# Interface replacements in a minibinder for an anti-sigma factor antagonist

The target is an anti-sigma factor antagonist from an unclassified Micromonospora.

Target sequence: MTDDRFQVATEVLDHVVELRPVGEIDIATVAAFRAALWAAPARPVVRVDLSGVRLLSAAGVRTLAAAHLRVRARGGELVLVDPAPMVARVLRVTGLHRVVPVRESGPARELVTCAAA

Starting binder, the first template: SSAEEIIEILREFFENNPEDVPSLLPSLFSLMIRNGFADDDDDDDSSSSSSVAELWSLFDRLLERVLRREE

A model of the two together, with the target as the first chain:
Amino acid sequence: MTDDRFQVATEVLDHVVELRPVGEIDIATVAAFRAALWAAPARPVVRVDLSGVRLLSAAGVRTLAAAHLRVRARGGELVLVDPAPMVARVLRVTGLHRVVPVRESGPARELVTCAAA
Amino acid sequence: SSAEEIIEILREFFENNPEDVPSLLPSLFSLMIRNGFADDDDDDDSSSSSSVAELWSLFDRLLERVLRREE
């Protein structure tokens, strides 16, 4: 039926839309992730909570970069939040963290906190 | 096309400098974004689309190599 190994929850607020993917973002799931990102209502801030993501592949990195450009073109800002250690490593080694702000909820921010904006 | 030129430059660089792949990856990514290659437009089956797909396949392989480094 539905893909219960990968899901994206969406929460829409007045100034923020938050997406929470859960599972692995790879070539098999990236279409669903992209669909959720593109379907989200336009808001000044798009937050992607990565705390439930166990794996982020190059396809996922591409999708986040594309979403970033699309949101910026509309005057908004895409922000990634709380990547798990393996995902944080992907963000660092690809350089995506220099393109899209990455934030940690707690004081252990040294992994990927490059721009606190 | 730009993607074909980028692929050739990177292929030569990768072959000559395998130890520099970790520092290459962010530069490659930045270049791909600046050239608009992150977009998944309807241009599949064109030579440009084919080259962009190859470029992302190369990026994927380089990423896997960096992650296997354990550092």

Every structure and every effect on binding described here is a computational prediction, not a measurement.

## F29L/A38G

F29L/A38G makes predicted binding weaker. Binder F29 lies across target V61, A65, T94, G95, L96 and V99, whereas leucine reaches only V61, T94 and L96. In the binder's loop, glycine gives up A38's backbone hydrogen bond to target R62 and its contact with A65. Binder D40 also loses its salt bridge to target R34. Either replacement could be responsible.

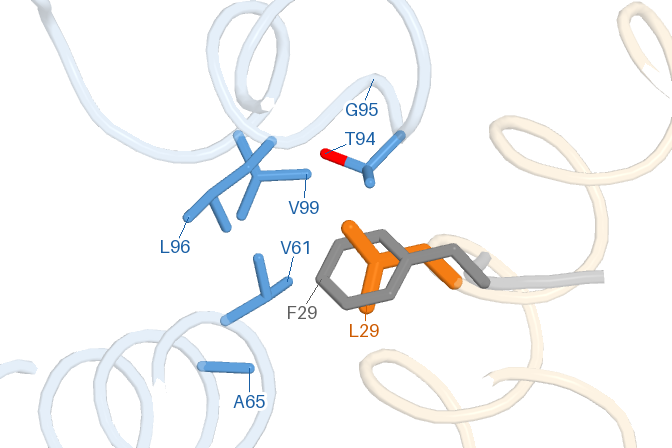
F29L, with the old side chain gray, the new one orange, and target V61, A65, T94, G95, L96 and V99 blue. The close-ups each come from a single predicted structure, whose polar contacts are dashed; the text counts only contacts that most of the models share.

## I33L/A38L/F59R/L67N

The I33L/A38L/F59R/L67N design is predicted to bind far less strongly than the template, and it cannot be placed reliably. In the template, binder F59 rests against target A58 and T94, and binder L67 against target R89 and V90. Arginine and asparagine probably suit this largely nonpolar packing poorly, though the two new leucines may contribute.

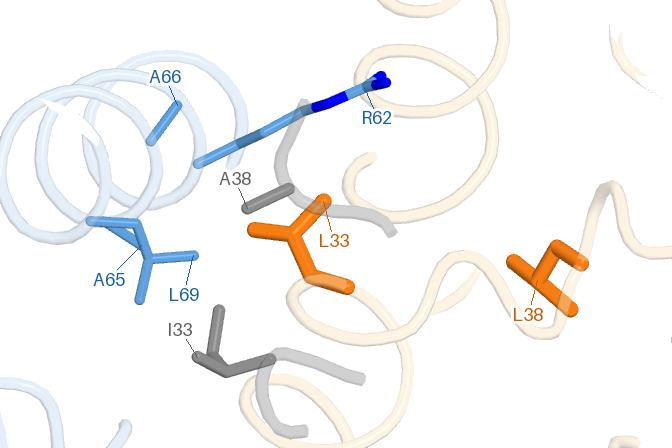
A38L and I33L, laid onto the template's pose, beside target R62, A65, A66 and L69.

## L25M/A38S/L63T/E70S

With L25M/A38S/L63T/E70S, computed binding worsens sharply, and no dependable complex emerges. Binder L25 and L63 both meet target T94 in the template, with L63 also reaching target A58. A short, polar threonine may fail to span that surface, but its effect cannot be separated from the others.

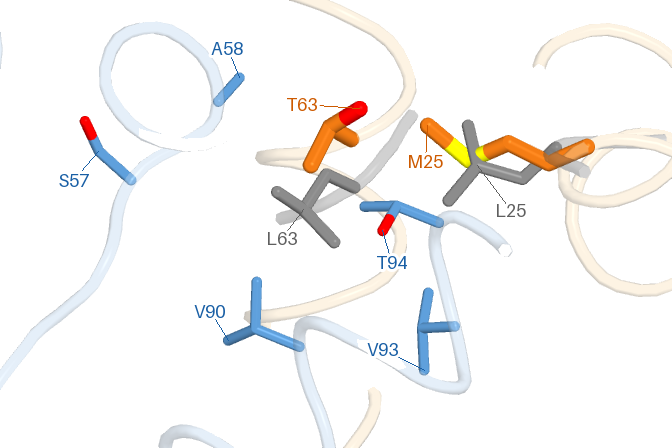
L63T and L25M near target A58, V90, V93 and T94.

## F29Y/L63I/V66L/L67H

F29Y/L63I/V66L/L67H makes modelled binding much weaker and leaves the binder's position uncertain. All four original residues contact the target's R89 to L96 stretch. An added hydroxyl, altered branching and a polar imidazole could each disturb that fit.

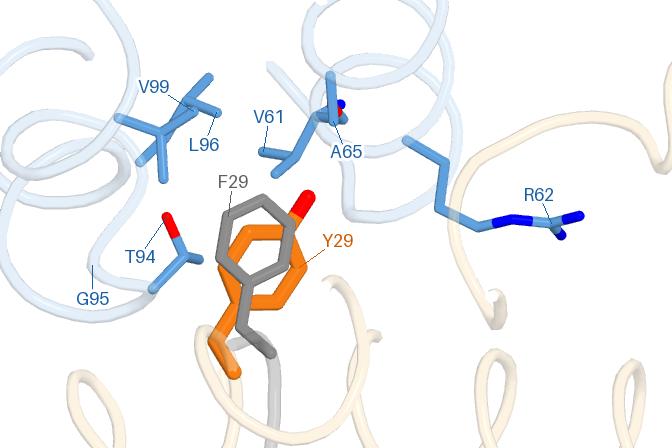
F29Y among target V61, A65, T94, L96 and V99.

## I33L/A38S

It seems from the prediction that the I33L/A38S design binds far less strongly than the template. Binder I33 normally touches target A65 and L69, while binder A38 sits against target A65 and A66. The design has no trustworthy placement to inspect, but so large a loss from such mild replacements suggests that this patch is sensitive to shape or polarity.

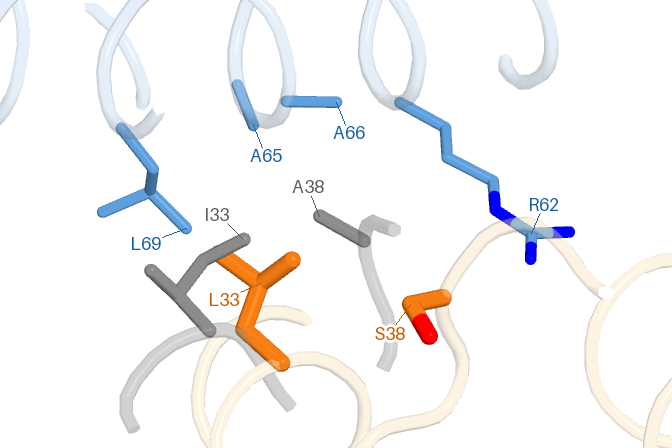
A38S and I33L beside target R62, A65, A66 and L69.

## I33P/L67F

For I33P/L67F, predicted binding worsens greatly, and the docking is unresolved. Proline lacks the amide hydrogen a helix needs, so it may distort binder helix 2 where it meets target A65 and L69. Phenylalanine may also fit less well than leucine against target R89 and V90.

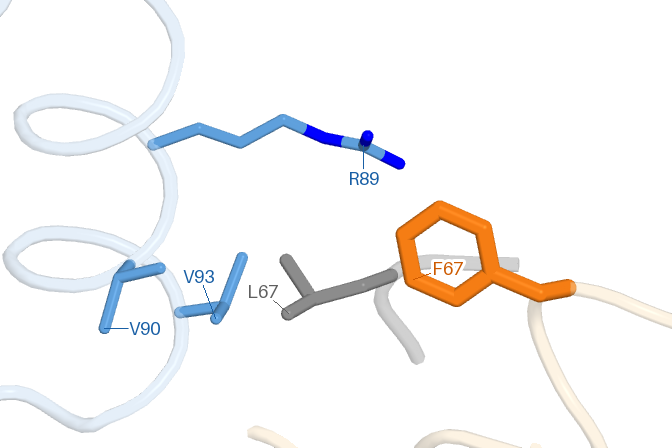
L67F, laid onto the template's pose, beside target R89, V90 and V93.

## L55G/E70D

L55G/E70D makes predicted binding stronger, and this design becomes the template. Binder position 55 has no steady target contact before or after, and shortening E70 removes a marginal approach to target R89. Elsewhere, binder D60 gains a hydrogen bond to the backbone of target A58, while binder F29 loses target A65, G95 and V99. The binder may have settled differently, but direct contacts at the replaced positions do not explain the gain.

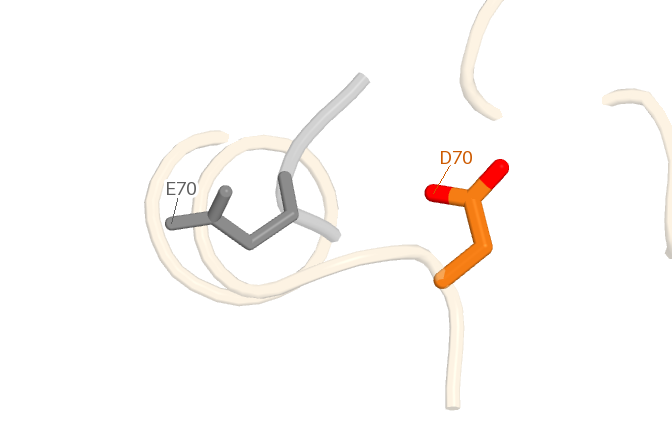
E70D, with the old binder laid onto the new pose and no target residue close enough to draw.

## P26E/D40S/D42E/L63M

The P26E/D40S/D42E/L63M design is expected to bind less strongly than the new template. Binder E26 trades proline's packing against target T94, G95 and R98 for a salt bridge to R98. Binder M63 leaves target V93 but spreads onto S57, V61 and V90, and neither loop replacement makes steady contact. The gains may be outweighed by losses, which include binder D60's hydrogen bond and binder L67's packing against target R89.

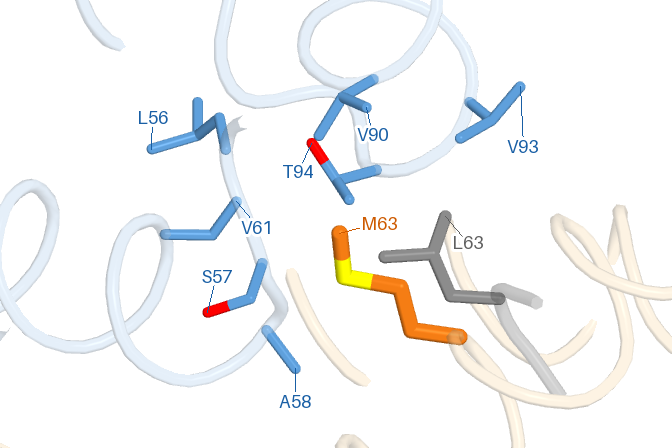
L63M among target S57, A58, V61, V90, V93 and T94.

## F29L/D40E

With F29L/D40E, computed binding worsens. Binder L29 keeps the phenylalanine's contacts with target V61, T94 and L96, and the longer E40 forms a salt bridge to target R62. Binder I33 and F59 gain packing, although D60 loses its hydrogen bond. These contacts do not clearly account for the decline.

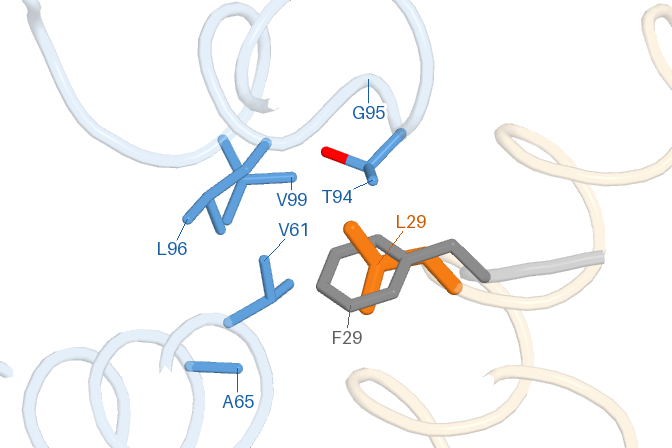
F29L facing target V61, T94, L96 and their neighbours.

## D40K/W56D/L63Q/L67Y

D40K/W56D/L63Q/L67Y makes predicted binding far weaker, with no credible arrangement of the complex. It removes the binder tryptophan that lies against target R62 and puts polar groups at both leucine contacts of helix 4. It also introduces a positive charge near target R34. Lost hydrophobic packing and charge repulsion are both plausible causes.

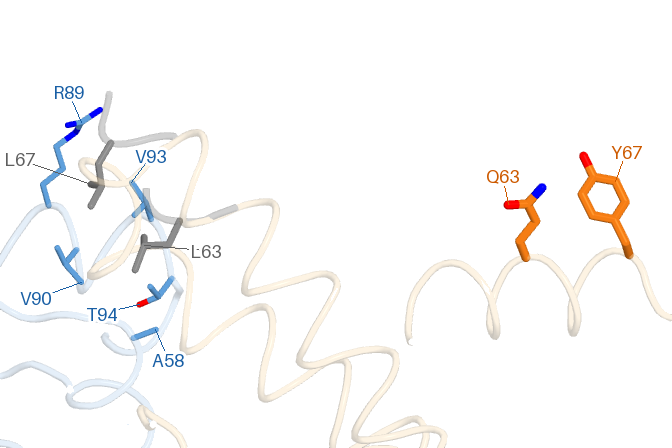
L63Q and L67Y, laid onto the template's pose, near target A58, R89, V90, V93 and T94.

## S1G/A53D

The S1G/A53D design seems, in the model, to bind about as strongly as the template, and it is not carried forward. The binder's first residue still has no steady contact, while D53 gains a salt bridge to target R62. Such a pair may barely repay the cost of shedding water from its charges.

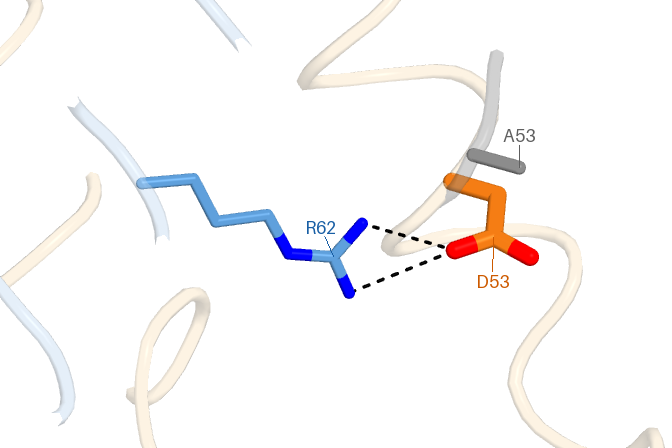
A53D beside target R62.

## F59H/V66L

For F59H/V66L, predicted binding worsens severely, and the binder's placement is doubtful. In the template, binder F59 contacts target T94, while binder V66 rests on target V93 and makes a backbone hydrogen bond to R89. Histidine may be too polar for the first site, or leucine the wrong shape for the second.

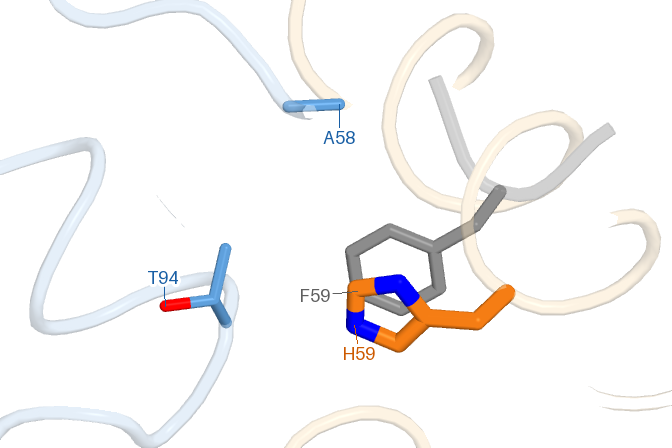
F59H beside target A58 and T94.

## L25F/V52A

L25F/V52A makes computed binding much weaker and yields no reliable geometry. Binder L25 sits against target V93 in the template, whereas V52 only grazes target R62. The ring could crowd the interface, or alanine could leave binder helix 4 less well supported.

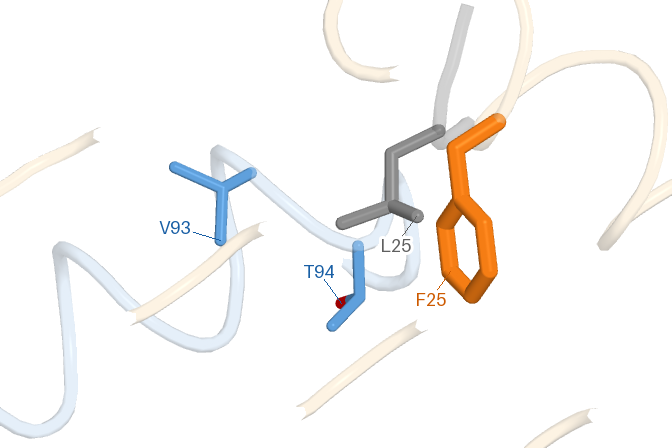
L25F beside target V93 and T94.

## P22W/A38W/D40W/D60S

The P22W/A38W/D40W/D60S design is predicted to bind less strongly than the template. The binder's new tryptophans do find surface: position 38 meets target A66 and L69, position 40 meets R34, R62 and T63, and position 22 brushes V93. However, binder position 38 leaves target A65, and S60 loses the hydrogen bond and most of the contact with target A58. Added bulk apparently does not compensate.

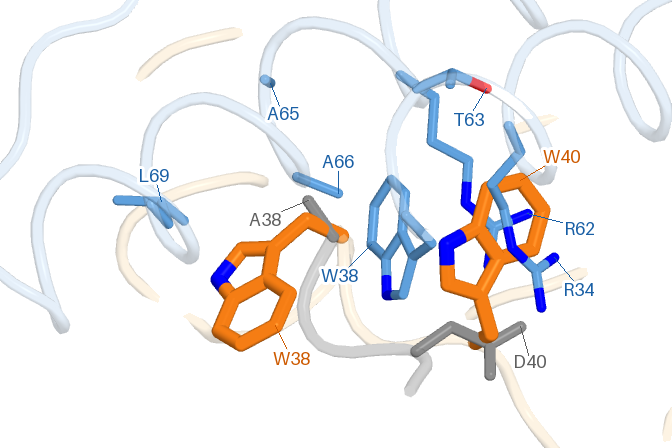
D40W and A38W near target R34, R62, T63, A66 and L69.

## L25F/F29P/A38I/D39S

With L25F/F29P/A38I/D39S, modelled binding worsens greatly, and the complex is poorly defined. Proline removes the ring that covers target V61, T94 and L96 and probably disrupts binder helix 2. Both L25F and replacements of A38 appear in earlier weakened designs, so proline need not be the only cause.

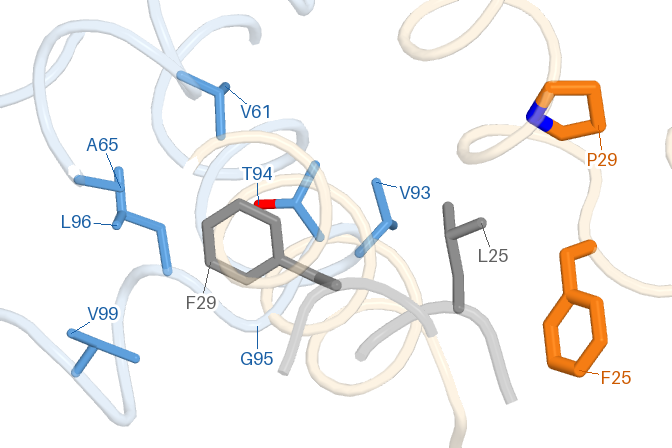
F29P and L25F, laid onto the template's pose, near target V61, V93, T94 and L96.

## F37Y/D39S/L63M/L67W

F37Y/D39S/L63M/L67W makes predicted binding far weaker, without a convincing docked structure. Binder F37 and D39 hardly engage the target in the template, so suspicion falls more on helix 4. Tryptophan may be too large for the leucine site at target R89 and V90, although a change in the loop's shape cannot be excluded.

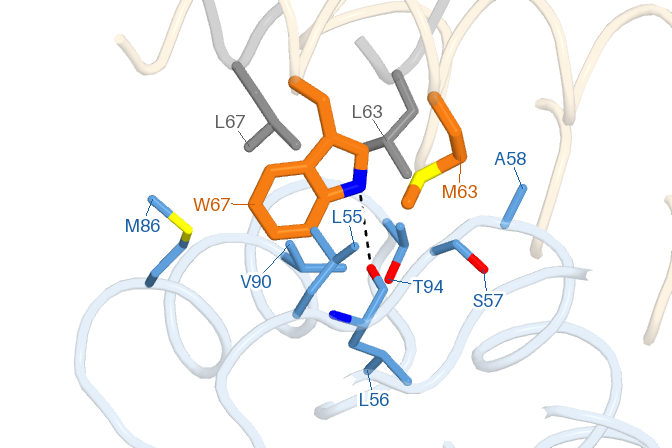
L63M and L67W near target L56, S57, A58, M86, V90 and T94.

## P26L/F37V/A38M/D60E

It seems from the computation that the P26L/F37V/A38M/D60E design binds far less strongly than the template. Binder L26 keeps target T94 but loses G95 and R98. In the loop, V37 makes no steady contact, and M38 leaves target A65 and A66 to skim L69. Binder E60 still touches target A58 but lacks the hydrogen bond. These losses presumably outweigh the extra packing by binder L25 and F29.

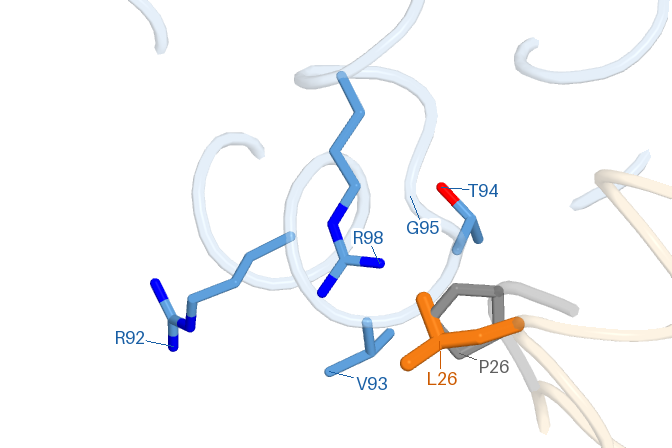
P26L beside target T94, G95, R98 and their neighbours.

## S30R/D40E

For S30R/D40E, predicted binding holds about level, and the template stays. Binder R30 just reaches target R98. Binder E40 makes a backbone hydrogen bond to target R34, lies against target W38 and pairs with target R70, while binder D70 pairs with target R89. Again, new salt bridges bring no clear benefit, perhaps because water competes for them.

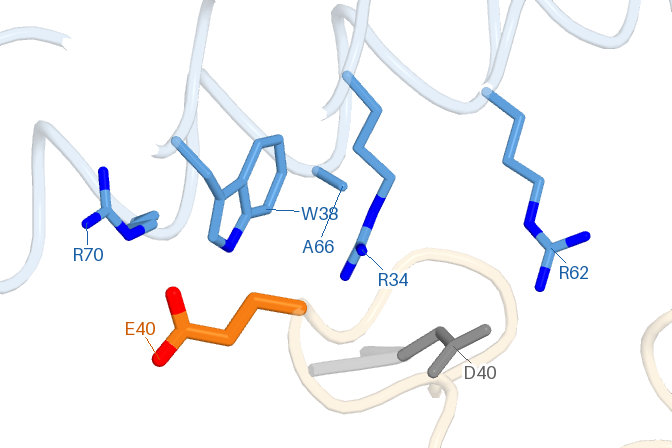
D40E among target R34, W38, R62, A66 and R70.

## P22L/F29L/A53D/R69A

P22L/F29L/A53D/R69A makes predicted binding stronger, and all four replacements are kept. Binder L22 and A69 have no steady target contact, and D53 only brushes target R62. Binder L29 retains target T94 and L96 but loses V61, while binder L25 gains target T94 and binder I33 gains target A65 and V99. Binder D60's hydrogen bond disappears, so it seems dispensable.

Removing binder R69 may relieve repulsion from target R89. Helix 2's new packing may also help, but F29L/D40E shows the same I33 contacts and fares worse, so no single replacement earns the credit.

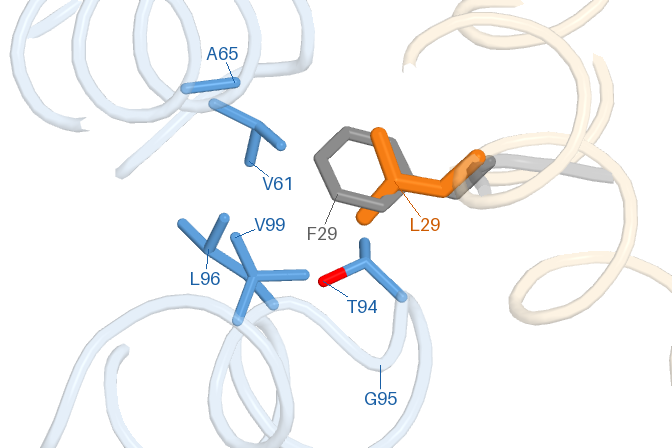
F29L among target V61, A65, T94, L96 and V99.

## The resulting design

The best design carries P22L/F29L/A53D/L55G/R69A/E70D and is predicted to bind far better than the start, with a confidently modelled interface.

Final sequence: SSAEEIIEILREFFENNPEDVLSLLPSLLSLMIRNGFADDDDDDDSSSSSSVDEGWSLFDRLLERVLRADE

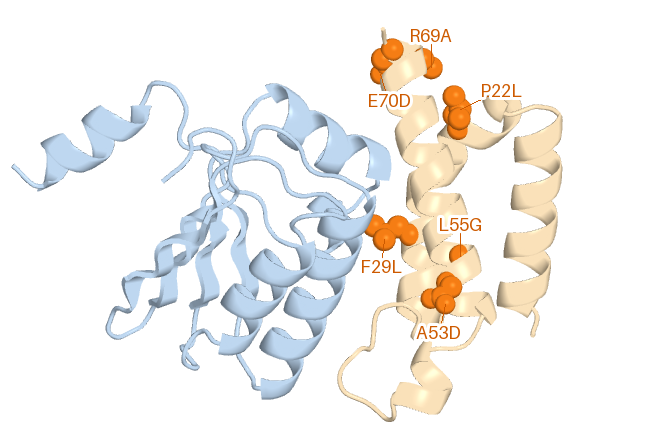
The final complex, with the target pale blue, the binder pale orange, and side chains that differ from the start as orange spheres.

## What this target wants from a binder

The predictions favor two binder helices laying hydrophobic side chains over target A58, V61, A65, V90, V93, T94 and L96. On helix 2, that means L25 against target V93 and T94, P26 against T94 and G95, leucine or phenylalanine at 29 against T94 and L96, and I33 against A65, L69 and V99. On helix 4, it means F59 and L63 spanning target A58 and T94, V66 against V93 with a backbone hydrogen bond to R89, and L67 against R89 and V90. Binder W56 covers target R62, and binder D60 sits against target A58. In the loop, alanine is favored at binder position 38, beside target A65.

Around this core, acidic residues suit the target's arginines: binder D40 pairs with target R34, and binder D70 with target R89. Simply adding salt bridges, however, does not reliably improve predicted binding.

The predictions disfavor prolines at binder positions 29 and 33, polar groups at 59, 63 and 67, rings at 25 and 67, and every tested substitute for A38. Even conservative replacements in the core often accompany large losses. Because replacements always come in groups, these preferences are inferences. Both predicted gains come from designs that mostly change residues with little or no target contact and keep the core hydrophobic.